# A nanobody interface with a Saprospira pyrophosphohydrolase

The starting design is a 123-residue nanobody (VHH) modelled against the pyrimidine (deoxy)nucleoside triphosphate pyrophosphohydrolase of Saprospira, where it sits mainly on β-strands.

Target sequence: MKIITVVAAIWQRADGRFFLAQRATGQSFAGQWEFPGGKLEAQETEPQALAREMEEEFGVQAQIGPFFMESLHPYKPQKTIRLRAYWIKSVQGVPQALEHAQLAWVLPQELLNYSLSQADIPIAKALLEQLD

Starting design: QVQLVESGGGLVQAGGSLRLSCAASGAISRFALLTWFRQAPGKEREFVAAVQTSIDSTTYLPSVKGRFTISRDNAKNTVYLQMSSLKPEDTAVYYCGGLKRNPGNPDPFNDYWGQGTQVTVSS

Numbering is sequential along each chain and follows no antibody scheme. Binder residues L33, F47 and A50 gather around target P74, while binder Q52 hydrogen-bonds to the backbone of the same strand. In CDR3, R101 forms a salt bridge with target E70, and L99, F109 and D111 cover the target's N-terminal end.

All structures and binding effects described here are computed, not measured. Each variant is compared with the parent sequence, the best design at that point, and every swap is in the binder.

## The central strand and the CDR3 flank

The first variant combines L33→W in CDR1 with S57→F in CDR2. L33 rests on target L72 and P74, and S57 only grazes target P122. The variant's predicted affinity is far lower than that of the parent sequence. No reliable pose emerges, and this pairing cannot show which swap is responsible.

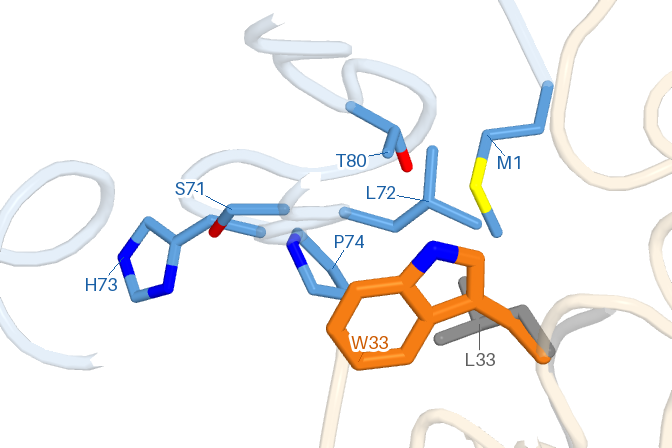
L33→W is overlaid on the parent pose near target L72, P74 and T80, with the old side chain gray, the new one orange and target residues blue. Here and below, any dashes link polar atoms that lie close in one sampled model; the discussion ignores those that don't recur across predictions.

L33→W is next made alone, replacing the same contacts with target L72 and P74. For this binder, the swap is predicted to hinder binding severely. The pose is again uncertain, suggesting that the bulky indole fits poorly among its present neighbours.

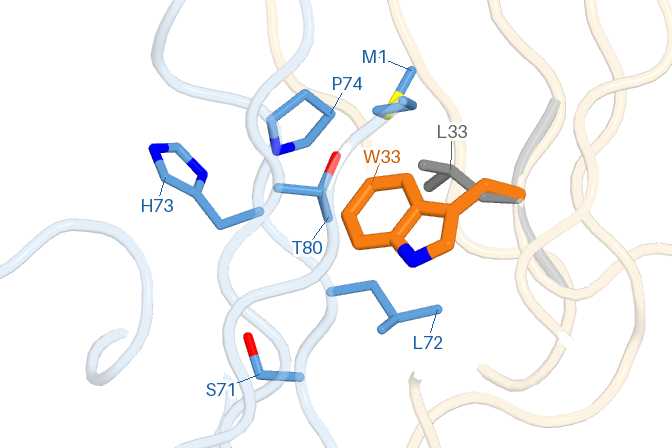
L33→W is overlaid on the parent pose beside target M1, L72, P74 and T80.

I55→M and R101→D are made together. I55 lies against target M69, while R101 pairs with target E70 and sits close to the like charge of target R82. The modelled effect on binding is strongly negative. The complex has no dependable geometry. An aspartate might be repelled by target E70, but its role cannot be separated from the methionine's.

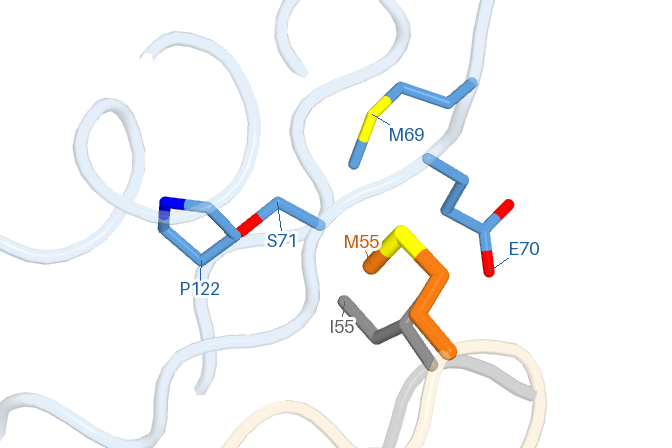
I55→M is shown with target M69, E70, S71 and P122.

Another variant pairs Q52→I with D107→N. Q52 hydrogen-bonds to the backbone of target E70 and L72, whereas D107 has no consistent partner on the target. The computed verdict is much worse binding. No pose is well defined. Isoleucine cannot make side-chain hydrogen bonds, a plausible cost, although the other swap may contribute.

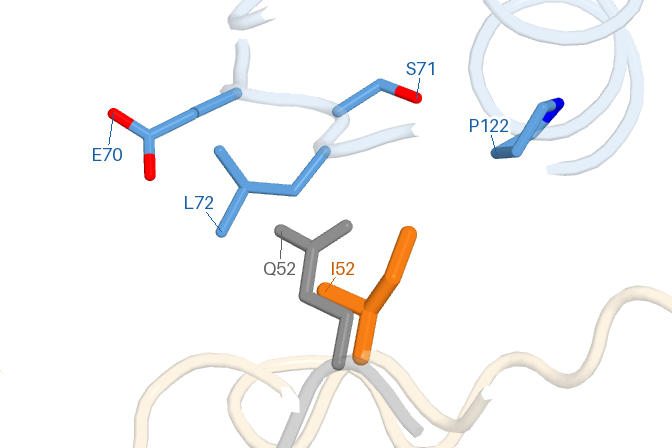
Q52→I is shown with target E70, S71, L72 and P122.

T35→K is combined with D111→I. T35 makes no stable target contact, while D111 touches target M1 and hydrogen-bonds to its backbone. The expected consequence is greatly weakened binding. The binder cannot be placed reliably, perhaps because of the lost hydrogen bond, the long charged lysine, or both.

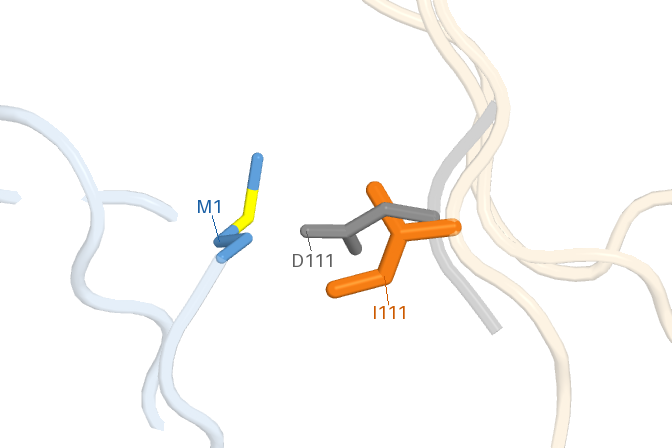
D111→I is overlaid on the parent pose next to target M1.

D107→S alters a CDR3 residue with no persistent hold on the target. Predicted affinity is lower than that of the parent sequence, still the starting design. Serine makes no lasting contact either, so the contacts do not explain the decline.

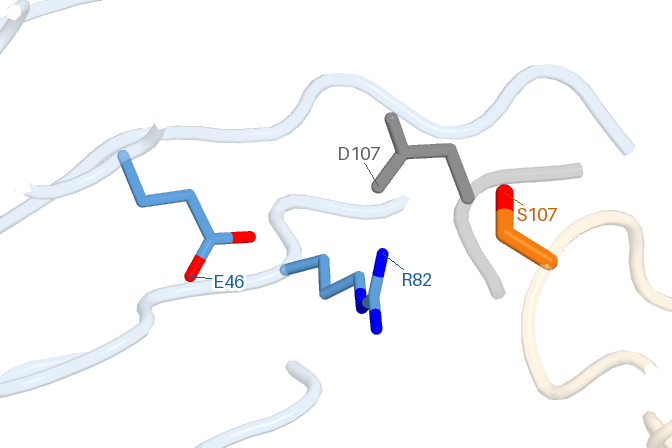
D107→S is shown with target E46 and R82.

## CDR2, between strand and helix

S57→F, on its own, replaces the serine that brushes target P122. For this binder, the swap is predicted to help binding. The ring lies against I121, P122 and K125 of a target helix, probably burying nonpolar surface that serine cannot reach. F57 is carried into the parent sequence.

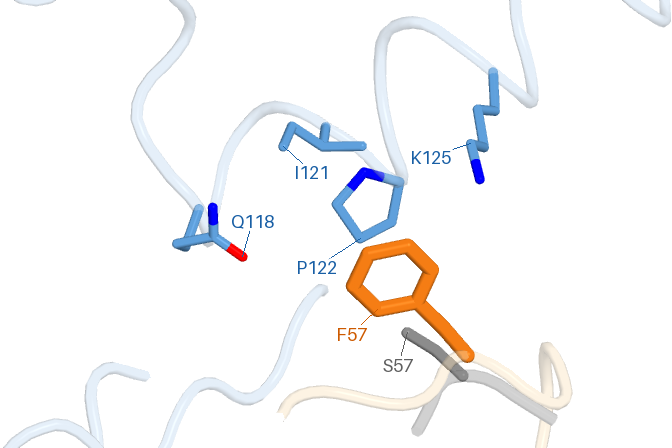
S57→F is shown with target Q118, I121, P122 and K125.

I55→M changes a residue that now touches both M69 and P122 of the target. The computed effect on binding is strongly negative. Methionine keeps the first contact but loses the second, suggesting that in this setting the branched isoleucine better bridges strand and helix.

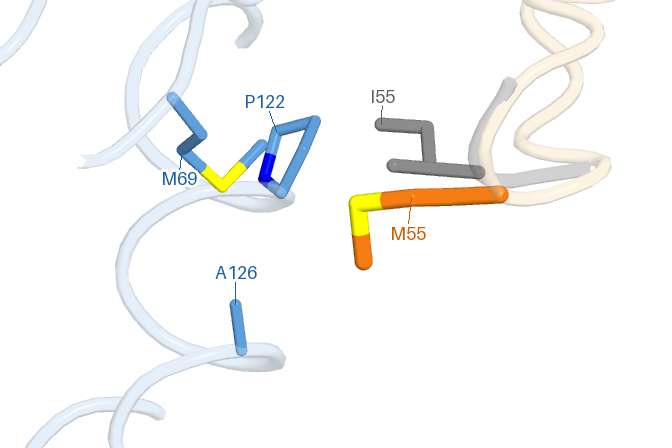
I55→M is shown with target M69, P122 and A126.

A50→V enlarges a small side chain resting on target P74. The prediction is for far worse binding. No trustworthy pose results, possibly because the surrounding side chains, as they stand, do not accommodate two extra methyl groups.

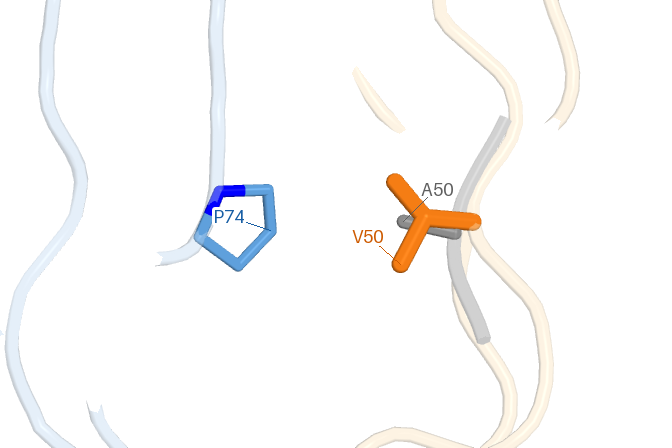
A50→V is shown with target P74.

## The target's N-terminus and the patch around its P74

D111→R reverses the charge of the residue that hydrogen-bonds to the backbone of target M1. The modelled consequence is much weaker binding. Arginine still touches that methionine but loses the hydrogen bond, as expected when a donor replaces an acceptor. Binder F37 also leaves target M1, and binder P108 leaves target R82, which may add to the cost.

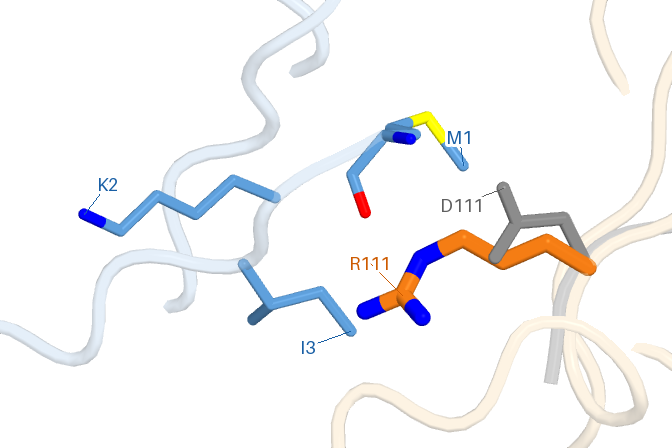
D111→R is shown with target M1, K2 and I3.

L33→W and A50→V are now made together. Both old residues touch target P74, and L33 also meets target L72. Predicted affinity is higher than that of the parent sequence. W33 keeps the leucine's contacts, reaches target M1 and hydrogen-bonds to target T80, while V50 covers target H73 and P74. Binder F37 moves from target M1 to P74 and K76, and binder R45 meets target P77. Binder Q52 gives up its bond to target E70, and binder P108 its contact with target R82.

Each swap without the other is predicted to be very harmful, even with F57 present, so the pair probably permits a packing arrangement that neither supports alone. Both join the parent sequence.

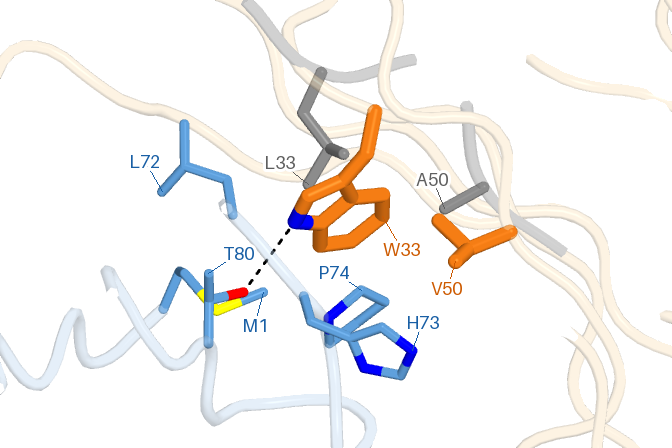
L33→W and A50→V are shown with target M1, L72, H73, P74 and T80.

D111→S shortens a residue that now touches target M1 and hydrogen-bonds to target Q78. For this binder, the swap is binding-neutral in the model. Serine retains only the M1 contact, but binder W113 gains a hydrogen bond to the backbone of target P77, which may compensate. The parent sequence keeps D111.

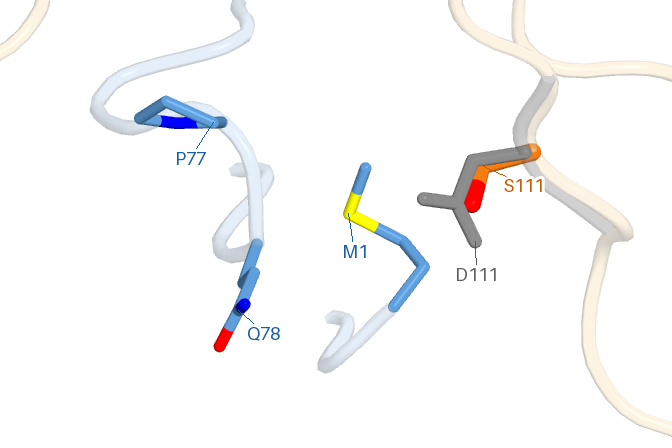
D111→S is shown with target M1, P77 and Q78.

L99→T replaces a leucine lying across target M1 and I3. The predicted effect on binding is strongly negative. The pose becomes uncertain, and the shorter, more polar threonine presumably covers these hydrophobic residues poorly.

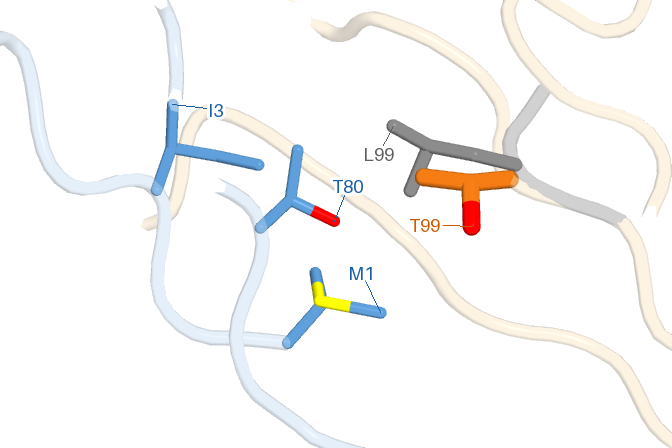
L99→T is overlaid on the parent pose near target M1, I3 and T80.

L99→G removes the same side chain from target M1 and I3 altogether. The computed verdict is far worse binding. Again no pose is reliable. Both results point to a need for nonpolar bulk here, though glycine may also loosen CDR3.

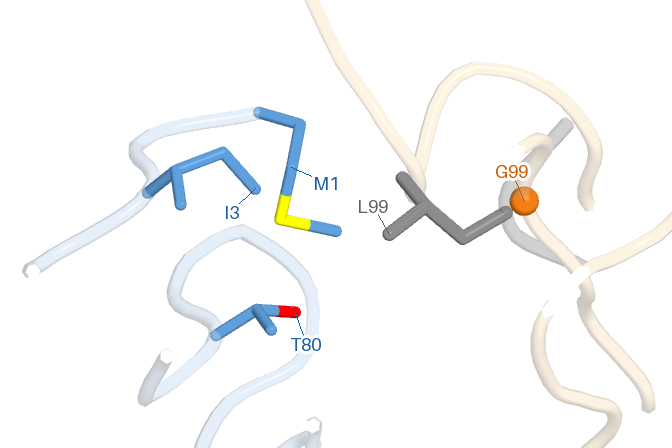
L99→G is overlaid on the parent pose near target M1, I3 and T80.

## The CDR2 rim and the CDR1 contact

I55→M is made in the parent sequence carrying W33, V50 and F57, where I55 still touches target M69 and P122. The predicted consequence is strengthened binding. M55 itself only skims target E129. However, binder F57 trades target I121 for M69 and A126, and the backbone of binder T58 hydrogen-bonds to target K125. The benefit thus seems indirect, with CDR2 settling against the helix in a way not seen for this swap before W33 and V50 are present. M55 is carried forward.

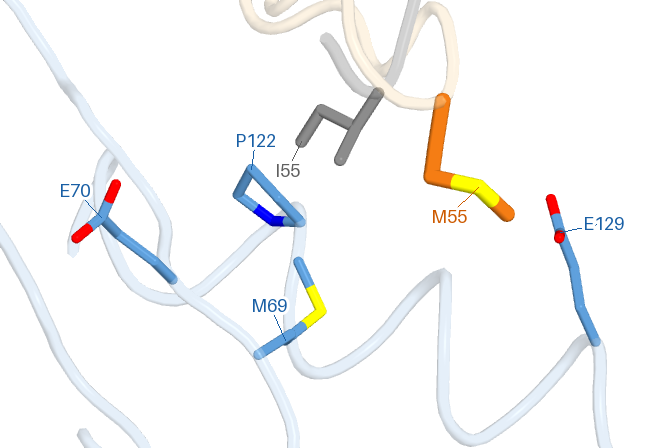
I55→M is shown with target M69, E70, P122 and E129.

W33→S replaces the indole that contacts target M1, L72 and P74 and hydrogen-bonds to target T80. Modelled affinity is far lower than that of the parent sequence. Serine finds no stable partner and the binder shifts, separating its T59 from target I121 and P122 and its L99 from target M1. Position 33 therefore appears to steady distant parts of the interface.

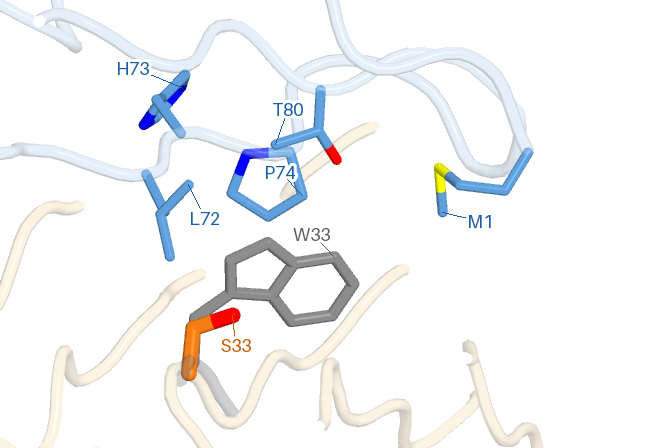
W33→S is shown with target M1, L72, H73, P74 and T80.

S54→E adds a charge at a CDR2 position with no regular target contact. For this binder, the swap is expected to hinder binding severely. No dependable pose is found, and the contacts offer no explanation.

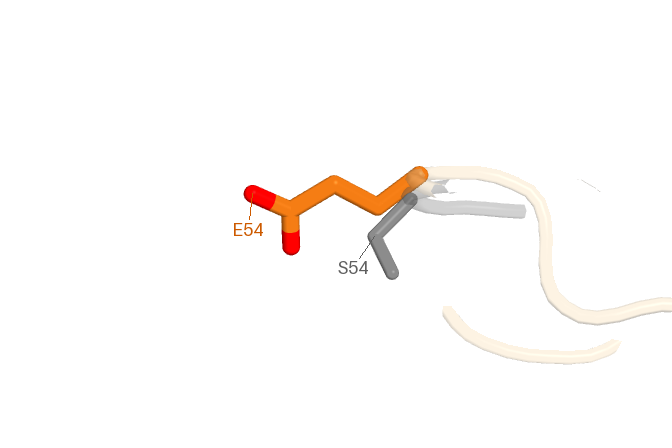
S54→E is overlaid on the parent pose, with no target residue near enough to be drawn.

W33→L restores the starting residue in place of the tryptophan spanning target M1, L72, P74 and T80. The computed effect on binding is strongly negative. Leucine reaches only target L72 and P74, and a new contact between binder L99 and target T80 evidently does not make up the difference. This fits the idea that V50 depends on W33.

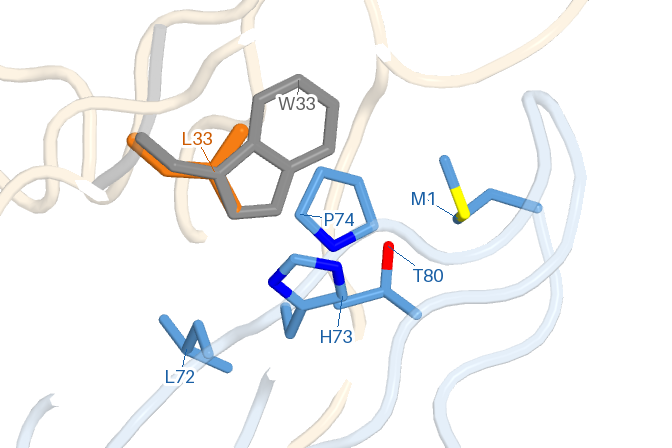
W33→L is shown with target M1, L72, H73, P74 and T80.

## The whole interface

The best design carries L33→W, A50→V, I55→M and S57→F. It has a confidently modelled interface and is predicted to bind far better than the starting design.

Final design: QVQLVESGGGLVQAGGSLRLSCAASGAISRFAWLTWFRQAPGKEREFVAVVQTSMDFTTYLPSVKGRFTISRDNAKNTVYLQMSSLKPEDTAVYYCGGLKRNPGNPDPFNDYWGQGTQVTVSS

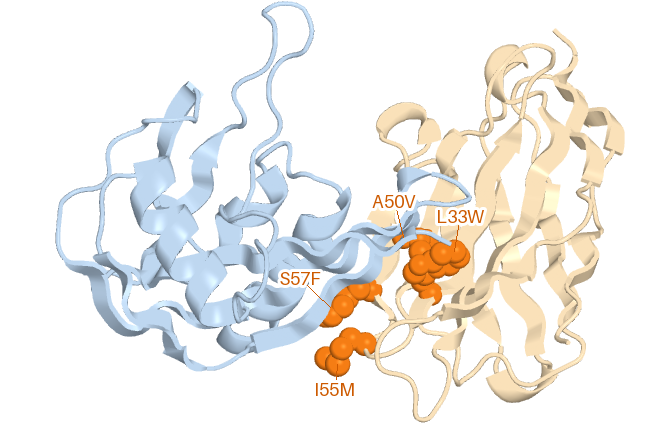
The final complex is shown with the target pale blue, the binder pale orange and the side chains that differ from the start as orange spheres.

The predictions favor a binder that covers two largely nonpolar patches on this target. Around target L72 and P74, they favor tryptophan at binder position 33 together with valine at 50, alongside the framework rings F37 and F47. On the helix bearing target P122 and K125, they favor an aromatic ring at binder position 57. Methionine is preferred to isoleucine at 55 only with the W33 and V50 pair in place. Binder position 99 appears to need a sizeable hydrophobic side chain against target M1.

The favored design also keeps binder Q52 hydrogen-bonded to the central strand and binder R101 paired with target E70, although neither is varied alone. Binder position 111 accepts aspartate or serine in the repacked interface.

In the binder, the predictions disfavor separating W33 from V50, shrinking residue 33 or 99, and, in the settings tried, arginine at 111, glutamate at 54 or serine at 107. The last two suggest that a position without steady target contacts is not necessarily free to change.